# Substitutions in an antibody Fv against a DUF4878 protein

The target is a DUF4878 domain-containing protein from Cytophagales.

Target sequence: MKTLIIKTLISGLLMFSFPSFGQITPKSTAEKFFKEYQSLGVAKSIDNLYASNRWMEFSADAISGLKTQLDGLTLDFVGKFYGYELVKEKKIGENYLFLTCIGRYDRQPIRFDFEFYKPNNSWQIHSFSFDDKFGEDLK

Starting Fv, numbered sequentially along each chain: VH: EVQLVQSGAEVKKPGASVKVSCKASGYDSTKYEYHWVRQAPGQGLEWIGGILQLLDKTIYRRKFQGRVTMTADTSTSTVYMELSSLRSEDTAVYYCARSRGSFFQYWGQGTLVTVSS VL: DVQVTQSPSSLSASVGDRVTITCRSSQSLLDEDDNNYFSWYLHKPGKAPQLLIYEVSNRASGVPDRFSGSGSGTDFTLTISSLQPEDFATYYCMQLTEESRTFGQGTKVEIK

The predicted pose of the binder on its target:
């Protein structure tokens, strides 16, 4: 990790955005996840979501459980998936971000929550969960 | 690695009910989806319904709607199917299966239910 | 009210033969890039059914390469490239739809 100095010599208050390759954002990560969920399926979409965090390989059992649970959102239980909608974004300081999305299934909505962390210059997924409980969004 | 162990054979009279259990052994059996499939003598496999524990949701094949109830006890990793108003044509081997998405990955050993007058 | 018609109902074959079993659904799977919700199972007397193929063409863990699945639309095929003594069984396909999980009638494979 040596190093890559962002070339702008601008002191930290004035930051120009880089072109996107070195700067993957939480919103773009969530968008990519839902696209891959539709096109590549559950297993690959979750593997790719967690690939951005090299430390998560120590959580293989938890990731396997998420895949199995997300696979349960089938046509006969929840209906066809039509897409998602970002409905909530909340920051804790500059380096921690919550995103809440609604997955639109034919029979009911499913809530998806993403938590992202930026320990240095790059965002990584910290937590991913889903359920059908919307009580917290009413407060 | 996952094993599903079902309750023993049952003999019932027409009009009675039967409740078959399916206990998951091994690691982390909670919050999975389970289905029940039966096979009457000389017949093929027939899906009855399923339970998705994550959302506390059940679905039943239309033919069984009103006669079947599926429940789960997460503290014992056990799912149940109760079939009421039994008829002779309900004589079958009843299988529980743990699904993963569109397919049944693990199956129980089967429970013979015999309905005879 | 989905129907899945499986053929043949039975067949006799010798060890080493190539065996082909087909299923036809009365209702197309989901349109476009839909994952095909078709799977294949093996069932021997006195034993639980066993998953062979999921999502049309993926072999389940531990299933030998002589088993393969293919298909699209309403027509799906299980192929056993070189039949082995342990392959005598009844084979079932199953389709997931919005209404049901529907099995074909079964194909009994017997040795000649």
């Amino acid at each position: 990790m040596k190093t890559l100095i962002i070339k702008t010599l601008i002191s930290g208050l004035l930051m120009f955005s880089f072109p996107s390759f070195g700067q993957i954002t939480p919103k773009s990560t969530a968008e990519k996840f839902f696209k891959e969920y539709q096109s590549l399926g559950v297993a690959k979409s979750i593997d790719n979501l967690y690939a951005s965090n090299r430390w998560m390989e120590f959580s293989a059992d938890a990731i396997s459980g998420l895949k199995t649970q997300l696979d349960g959102l089938t046509l006969d239980f929840v209906g066809k998936f039509y897409g998602y909608e970002l409905v909530k974004e909340k920051k804790i300081g500059e380096n921690y971000l919550f995103l809440t999305c609604i997955g639109r299934y034919d029979r009911q909505p499913i809530r998806f929550d993403f938590e992202f962390y930026k320990p240095n210059n790059s965002w990584q997924i910290h937590s991913f969960s889903f359920d059908d409980k919307f009580g917290e969004d009413l407060k | 690695e996952v094993q599903l162990v079902q309750s023993g054979a049952e003999v019932k009279k027409p009009g009675a009910s039967v409740k078959v259990s399916c206990k998951a052994s091994g690691y982390d059996s909670t919050k999975y989806e389970y289905h029940w499939v039966r096979q009457a003598p000389g017949q093929g496999l027939e899906w009855i319904g399923g339970i998705l524990q994550l959302l506390d949701k059940t679905i039943y094949r239309r033919k069984f709607q009103g006669r079947v109830t599926m429940t789960a006890d997460t503290s014992t990793s056990t799912v149940y199917m109760e079939l009421s108003s039994l008829r002779s044509e309900d004589t079958a081997v009843y299988y529980c299966a743990r699904s993963r998405g569109s397919f049944f990955q693990y199956w129980g050993q089967g429970t013979l239910v015999t309905v005879s007058s | 009210d989905v129907q899945v018609t499986q053929s043949p109902s039975s067949l006799s074959a010798s060890v080493g033969d190539r065996v082909t079993i087909t299923c036809r659904s009365s209702q197309s799977l989901l349109d476009e890039d839909d994952n095909n919700y078709f799977s294949w199972y093996l069932h021997k007397p006195g034993k639980a059914p066993q998953l062979l193929i999921y999502e049309v063409s993926n072999r389940a863990s531990g299933v030998p390469d002589r088993f393969s699945g293919s298909g699209s639309g309403t027509d799906f095929t299980l192929t056993i490239s070189s039949l082995q003594p342990e392959d005598f069984a009844t084979y079932y396909c199953m389709q997931l739809t919005e209404e049901s999980r529907t099995f074909g009638q079964g194909t009994k494979v017997e040795i000649k």

All structures and changes in binding described here are computed predictions, and none has been checked by measurement.

## 1. H:S102G/L:R101Y

The H:S102G/L:R101Y mutant (H: marks the heavy chain, L: the light) is predicted to be a far weaker binder than the starting Fv. Originally, H:S102 in CDR-H3 grazes target T74, and L:R101 in CDR-L3 forms a salt bridge with target D76. Tyrosine cannot supply that charge, and glycine may loosen its loop, but the mutant has no reliable bound structure and neither substitution is isolated. The starting Fv remains the working design.

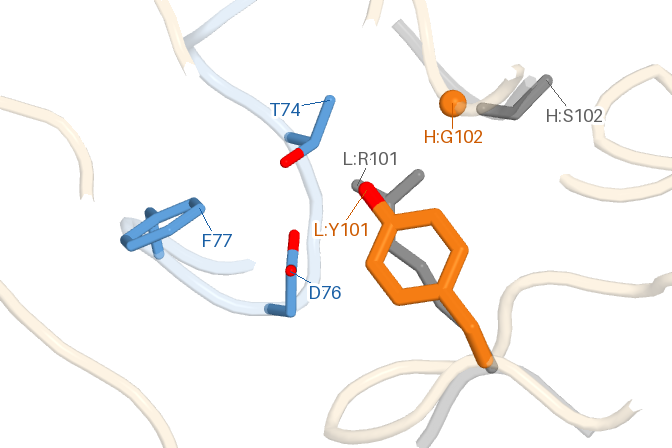
H:S102G/L:R101Y near target T74, D76 and F77, with old side chains gray, new ones orange and target residues blue. In every panel, a dashed line is a polar contact in that particular model; some don't hold up in repeat predictions, and the text doesn't count them.

## 2. L:E98H

If the binder takes on L:E98H, its engagement with the target is expected to be preserved. Both residues at this CDR-L3 position rest against target L75 and hydrogen-bond to target R107 through their own backbone, which may explain why the charge is dispensable. The working design keeps glutamate.

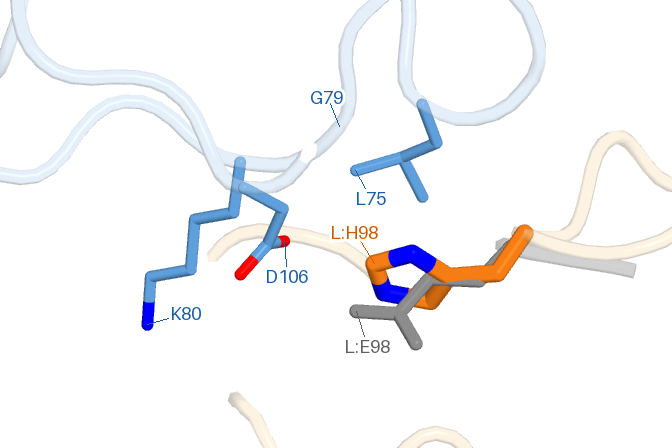
L:E98H with target L75, G79, K80 and D106.

## 3. L:L96K/L:T97W

For L:L96K/L:T97W, the model expects binding to fall sharply. In CDR-L3, L:L96 lies against target D76, while L:T97 skims target L75 and D76. The mutant cannot be placed with confidence and is dropped. An added charge beside a bulky indole may disrupt the loop, though either could be responsible.

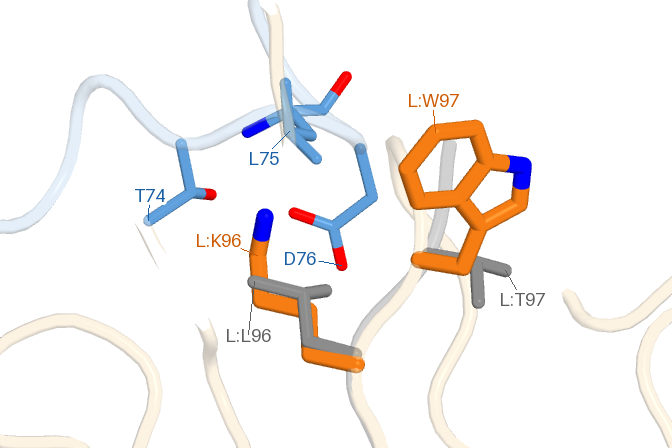
L:L96K/L:T97W laid onto the working design's pose, with target T74, L75 and D76.

## 4. H:K57F/H:I59L

For H:K57F/H:I59L, predicted binding deteriorates greatly. Both original CDR-H2 residues contact target F77, and H:I59 also meets target D76. Although phenylalanine and leucine seem natural partners for an aromatic ring, no dependable complex emerges, suggesting that shape or charge matters here beyond hydrophobicity. Neither is retained.

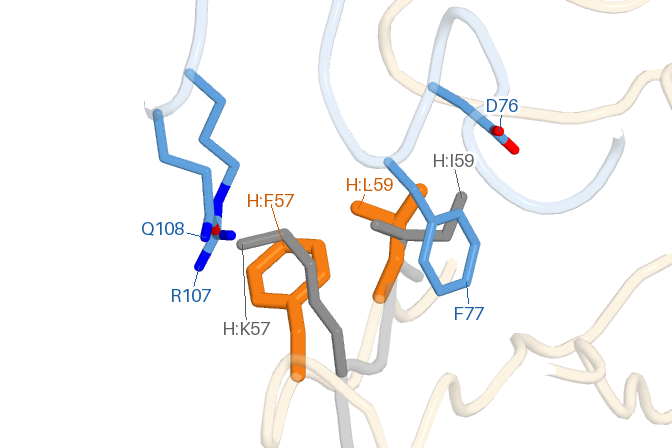
H:K57F/H:I59L with target D76, F77, R107 and Q108.

## 5. H:L55G/L:E98D

In the model, H:L55G/L:E98D seems to bind far less strongly than the working design. H:L55 in CDR-H2 normally touches target I110 and D132, and L:E98 contacts target L75 and R107. Removing one side chain and shortening the other plausibly costs packing at both sites, but the mutant's placement is too uncertain to tell. The pair is discarded.

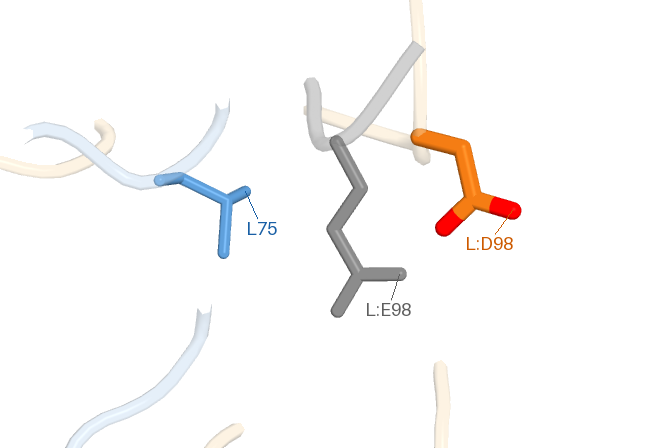
L:E98D beside target L75.

## 6. H:R100K/L:L96A

Should the binder carry H:R100K/L:L96A, its computed affinity will fall steeply. H:R100 in CDR-H3 forms a salt bridge with D71 on a target helix, and L:L96 sits against target D76. Lysine keeps the charge with less reach, while alanine gives up most of leucine's packing surface. No trustworthy pose shows which matters, and the working design stands.

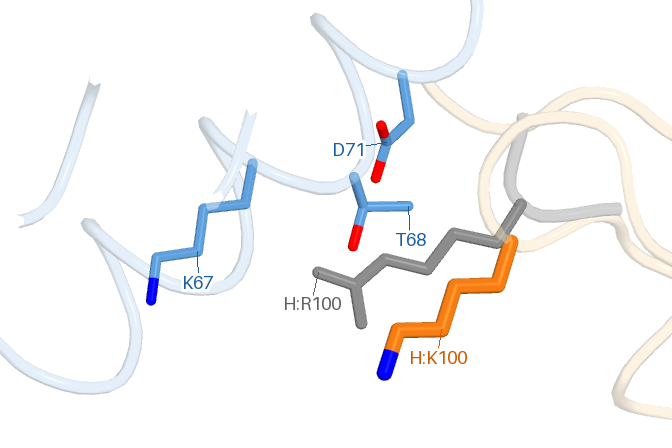
H:R100K laid onto the working design's pose, with target K67, T68 and D71.

## 7. H:S102N

The H:S102N mutant is predicted to bind much like the working design. Serine only brushes target T74, and asparagine makes no persistent contact, so that touch appears to contribute little. Serine stays.

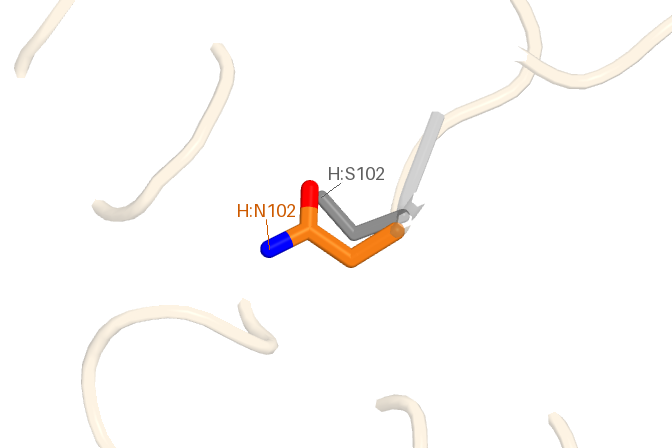
H:S102N, with no target residue near enough to draw.

## 8. H:E33Q

If the binder takes on H:E33Q, its engagement is predicted to be enhanced. Glutamate at this CDR-H1 position lies against target F77. Glutamine keeps that contact and adds hydrogen bonds to target T74 and the backbone of target G72. Its amide is similar in size to a carboxylate but can donate hydrogen bonds, and it probably costs less to bury. This mutant becomes the working design.

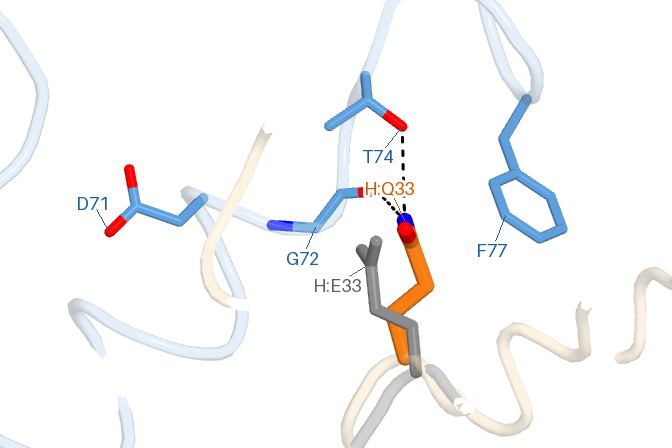
H:E33Q with target D71, G72, T74 and F77.

## 9. L:D34E

For L:D34E, the model expects binding to hold. Aspartate in CDR-L1 has no lasting target contact, and the longer glutamate only just reaches target K80. So marginal an approach apparently gains little despite the opposite charges, and the substitution is not kept.

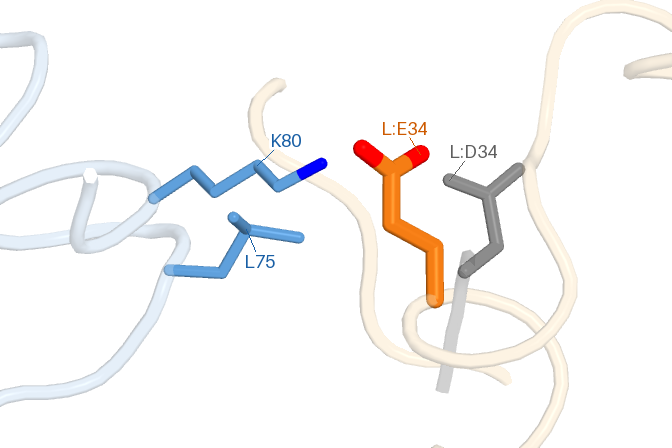
L:D34E with target L75 and K80.

## 10. H:S102L

For H:S102L, modelled binding deteriorates. Leucine packs against target T74, which serine merely grazes, but H:R100 loses its salt bridge to target D71 and L:L96 its contact with target D76. Since asparagine is tolerated in mutant 7, leucine's greater, nonpolar bulk may be shifting the interface. A local gain can cost contacts elsewhere, and serine is retained.

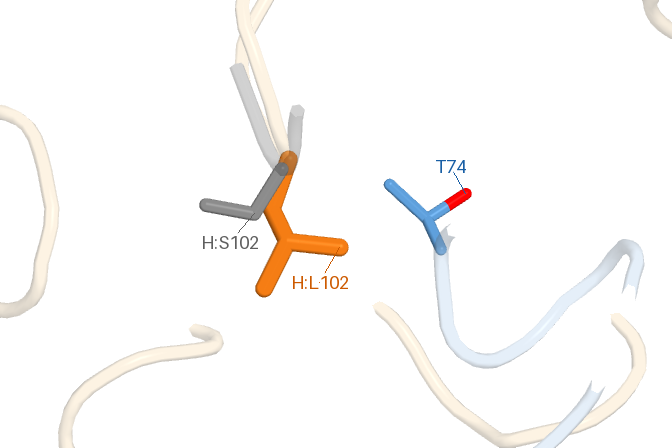
H:S102L beside target T74.

## 11. H:R100K

On its own, H:R100K seems in the model to bind about as strongly as the working design. Lysine loses arginine's packing and salt bridge with target D71. Meanwhile, L:E98 gains contacts with target G79 and D106 and a hydrogen bond to the backbone of target K80, which may compensate. This casts suspicion on L:L96A in mutant 6, although that mutant also lacks H:E33Q. Arginine stays.

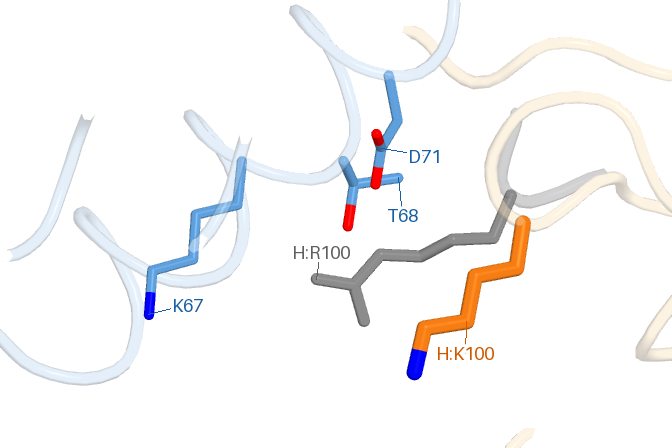
H:R100K with target K67, T68 and D71.

## 12. L:R101S

Should the binder carry L:R101S, its predicted affinity will fall. Short, neutral serine scarcely reaches target D76, so that salt bridge disappears, as does the one between H:R100 and target D71. Together with mutant 1, this suggests that target D76 needs a long, positive partner. The working design is unchanged.

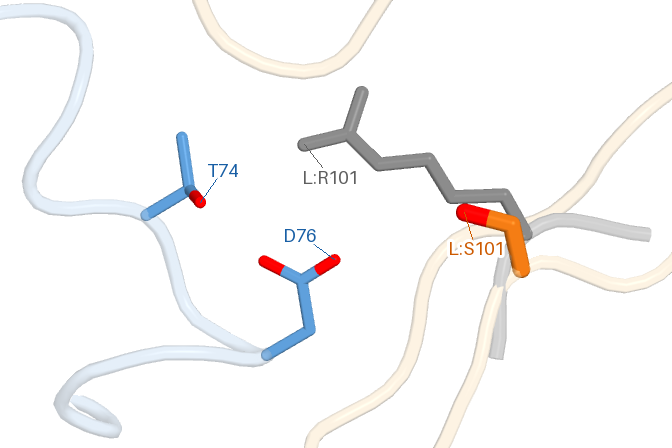
L:R101S with target T74 and D76.

## 13. H:Y27G

The H:Y27G mutant is computed to be essentially no different from the working design in binding. Neither residue at this CDR-H1 position engages the target consistently, which probably explains why a whole ring can go. The substitution is not adopted.

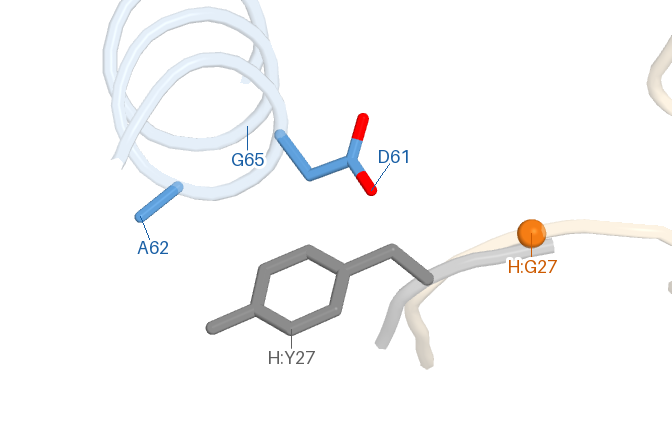
H:Y27G with target D61, A62 and G65.

## 14. H:L54V/H:G101R

If the binder takes on H:L54V/H:G101R, its engagement is expected to be enhanced. In CDR-H2, leucine contacts target F130, whereas the smaller valine meets target Q69. In CDR-H3, glycine skims target D71 and T74, whereas arginine packs against D71 and forms a salt bridge with it.

Elsewhere, H:K31 gains contact with target G65 and T68, and L:E98 with target G79, while H:L55 leaves target I110. The added charge pair is an attractive explanation, but neither substitution is tested alone. Both enter the working design.

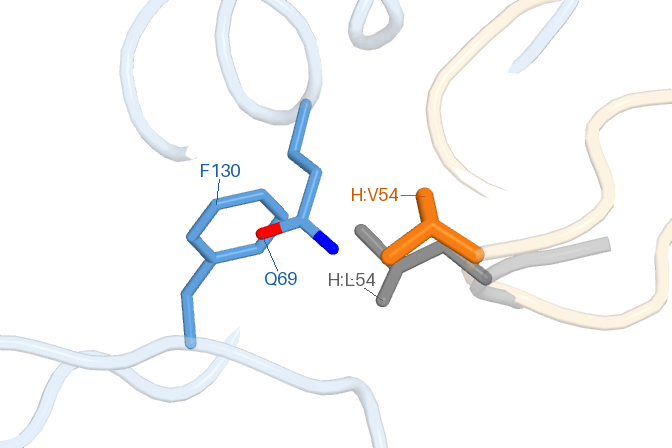
H:L54V with target Q69 and F130.

## 15. L:D34E/L:T97S

For L:D34E/L:T97S, the model expects binding to hold. Glutamate again brushes target K80 where aspartate has no stable contact, and serine touches target L75 and D76 as lightly as threonine does. These conservative changes appear too peripheral to matter, and neither is carried forward.

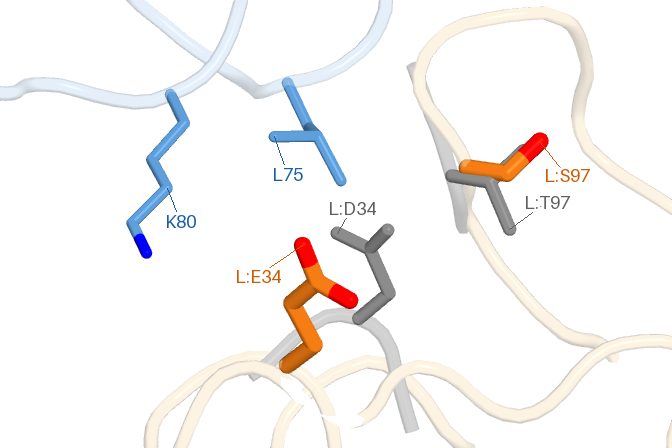
L:D34E/L:T97S with target L75 and K80.

## 16. L:D34E

For L:D34E alone on the current working design, predicted binding persists about unchanged. Unlike aspartate, glutamate now rests against target L75. H:L55 also regains target I110, and L:D31 meets target K80. The contacts do not explain why no benefit follows, and aspartate stays.

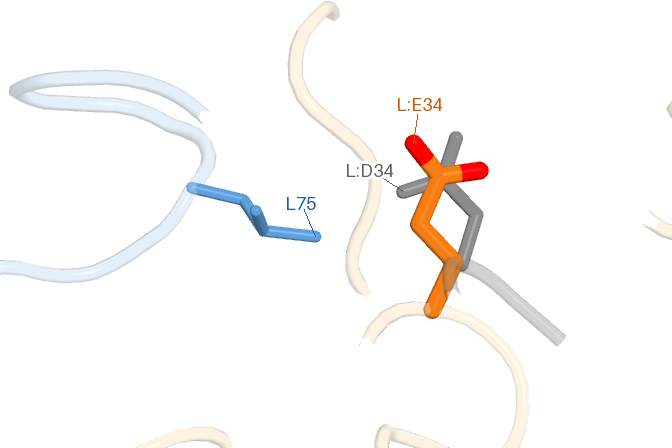
L:D34E beside target L75.

## The resulting design

The best design is mutant 14, carrying H:E33Q/H:L54V/H:G101R. It is predicted to bind far better than the starting Fv, with a confidently modelled interface.

Final sequence: VH: EVQLVQSGAEVKKPGASVKVSCKASGYDSTKYQYHWVRQAPGQGLEWIGGILQVLDKTIYRRKFQGRVTMTADTSTSTVYMELSSLRSEDTAVYYCARSRRSFFQYWGQGTLVTVSS VL: DVQVTQSPSSLSASVGDRVTITCRSSQSLLDEDDNNYFSWYLHKPGKAPQLLIYEVSNRASGVPDRFSGSGSGTDFTLTISSLQPEDFATYYCMQLTEESRTFGQGTKVEIK

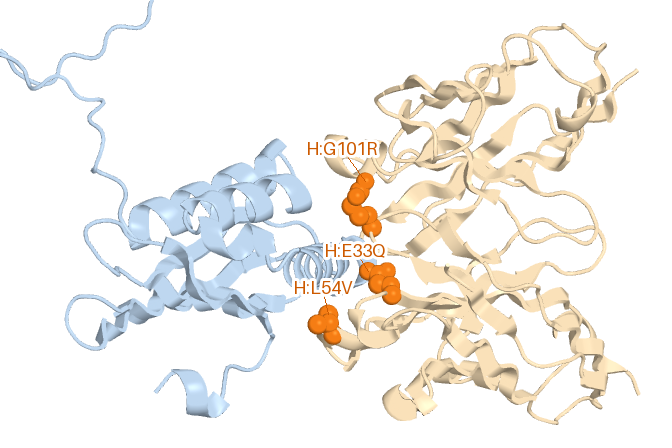
The final complex, with the target pale blue, the binder pale orange and the side chains of H:E33Q/H:L54V/H:G101R as orange spheres.

## What this target wants from a binder

The predictions favor a binder centered on target D71 through F77. H:Q33, H:H35, H:L52, H:K57 and H:I59 surround target F77, while L:Y37 and L:E98 cover target L75. The clearest single preference is a neutral amide at H:33, able to hydrogen-bond with target G72 and T74.

They also favor long, positive side chains facing the target's aspartates: L:R101 for D76, and H:R100 and H:R101 for D71. Lysine is tolerated at H:100, and the benefit of H:R101 is seen only together with H:V54. The substitutions tried singly at H:27, L:34 and L:98 make little predicted difference.

The changes to avoid are removing the charge at L:101 and placing a bulky hydrophobic residue at H:102. With less certainty, because the evidence comes from paired substitutions, the predictions also favor keeping leucine at L:96 and H:55 and leaving H:K57 and H:I59 in place against target F77.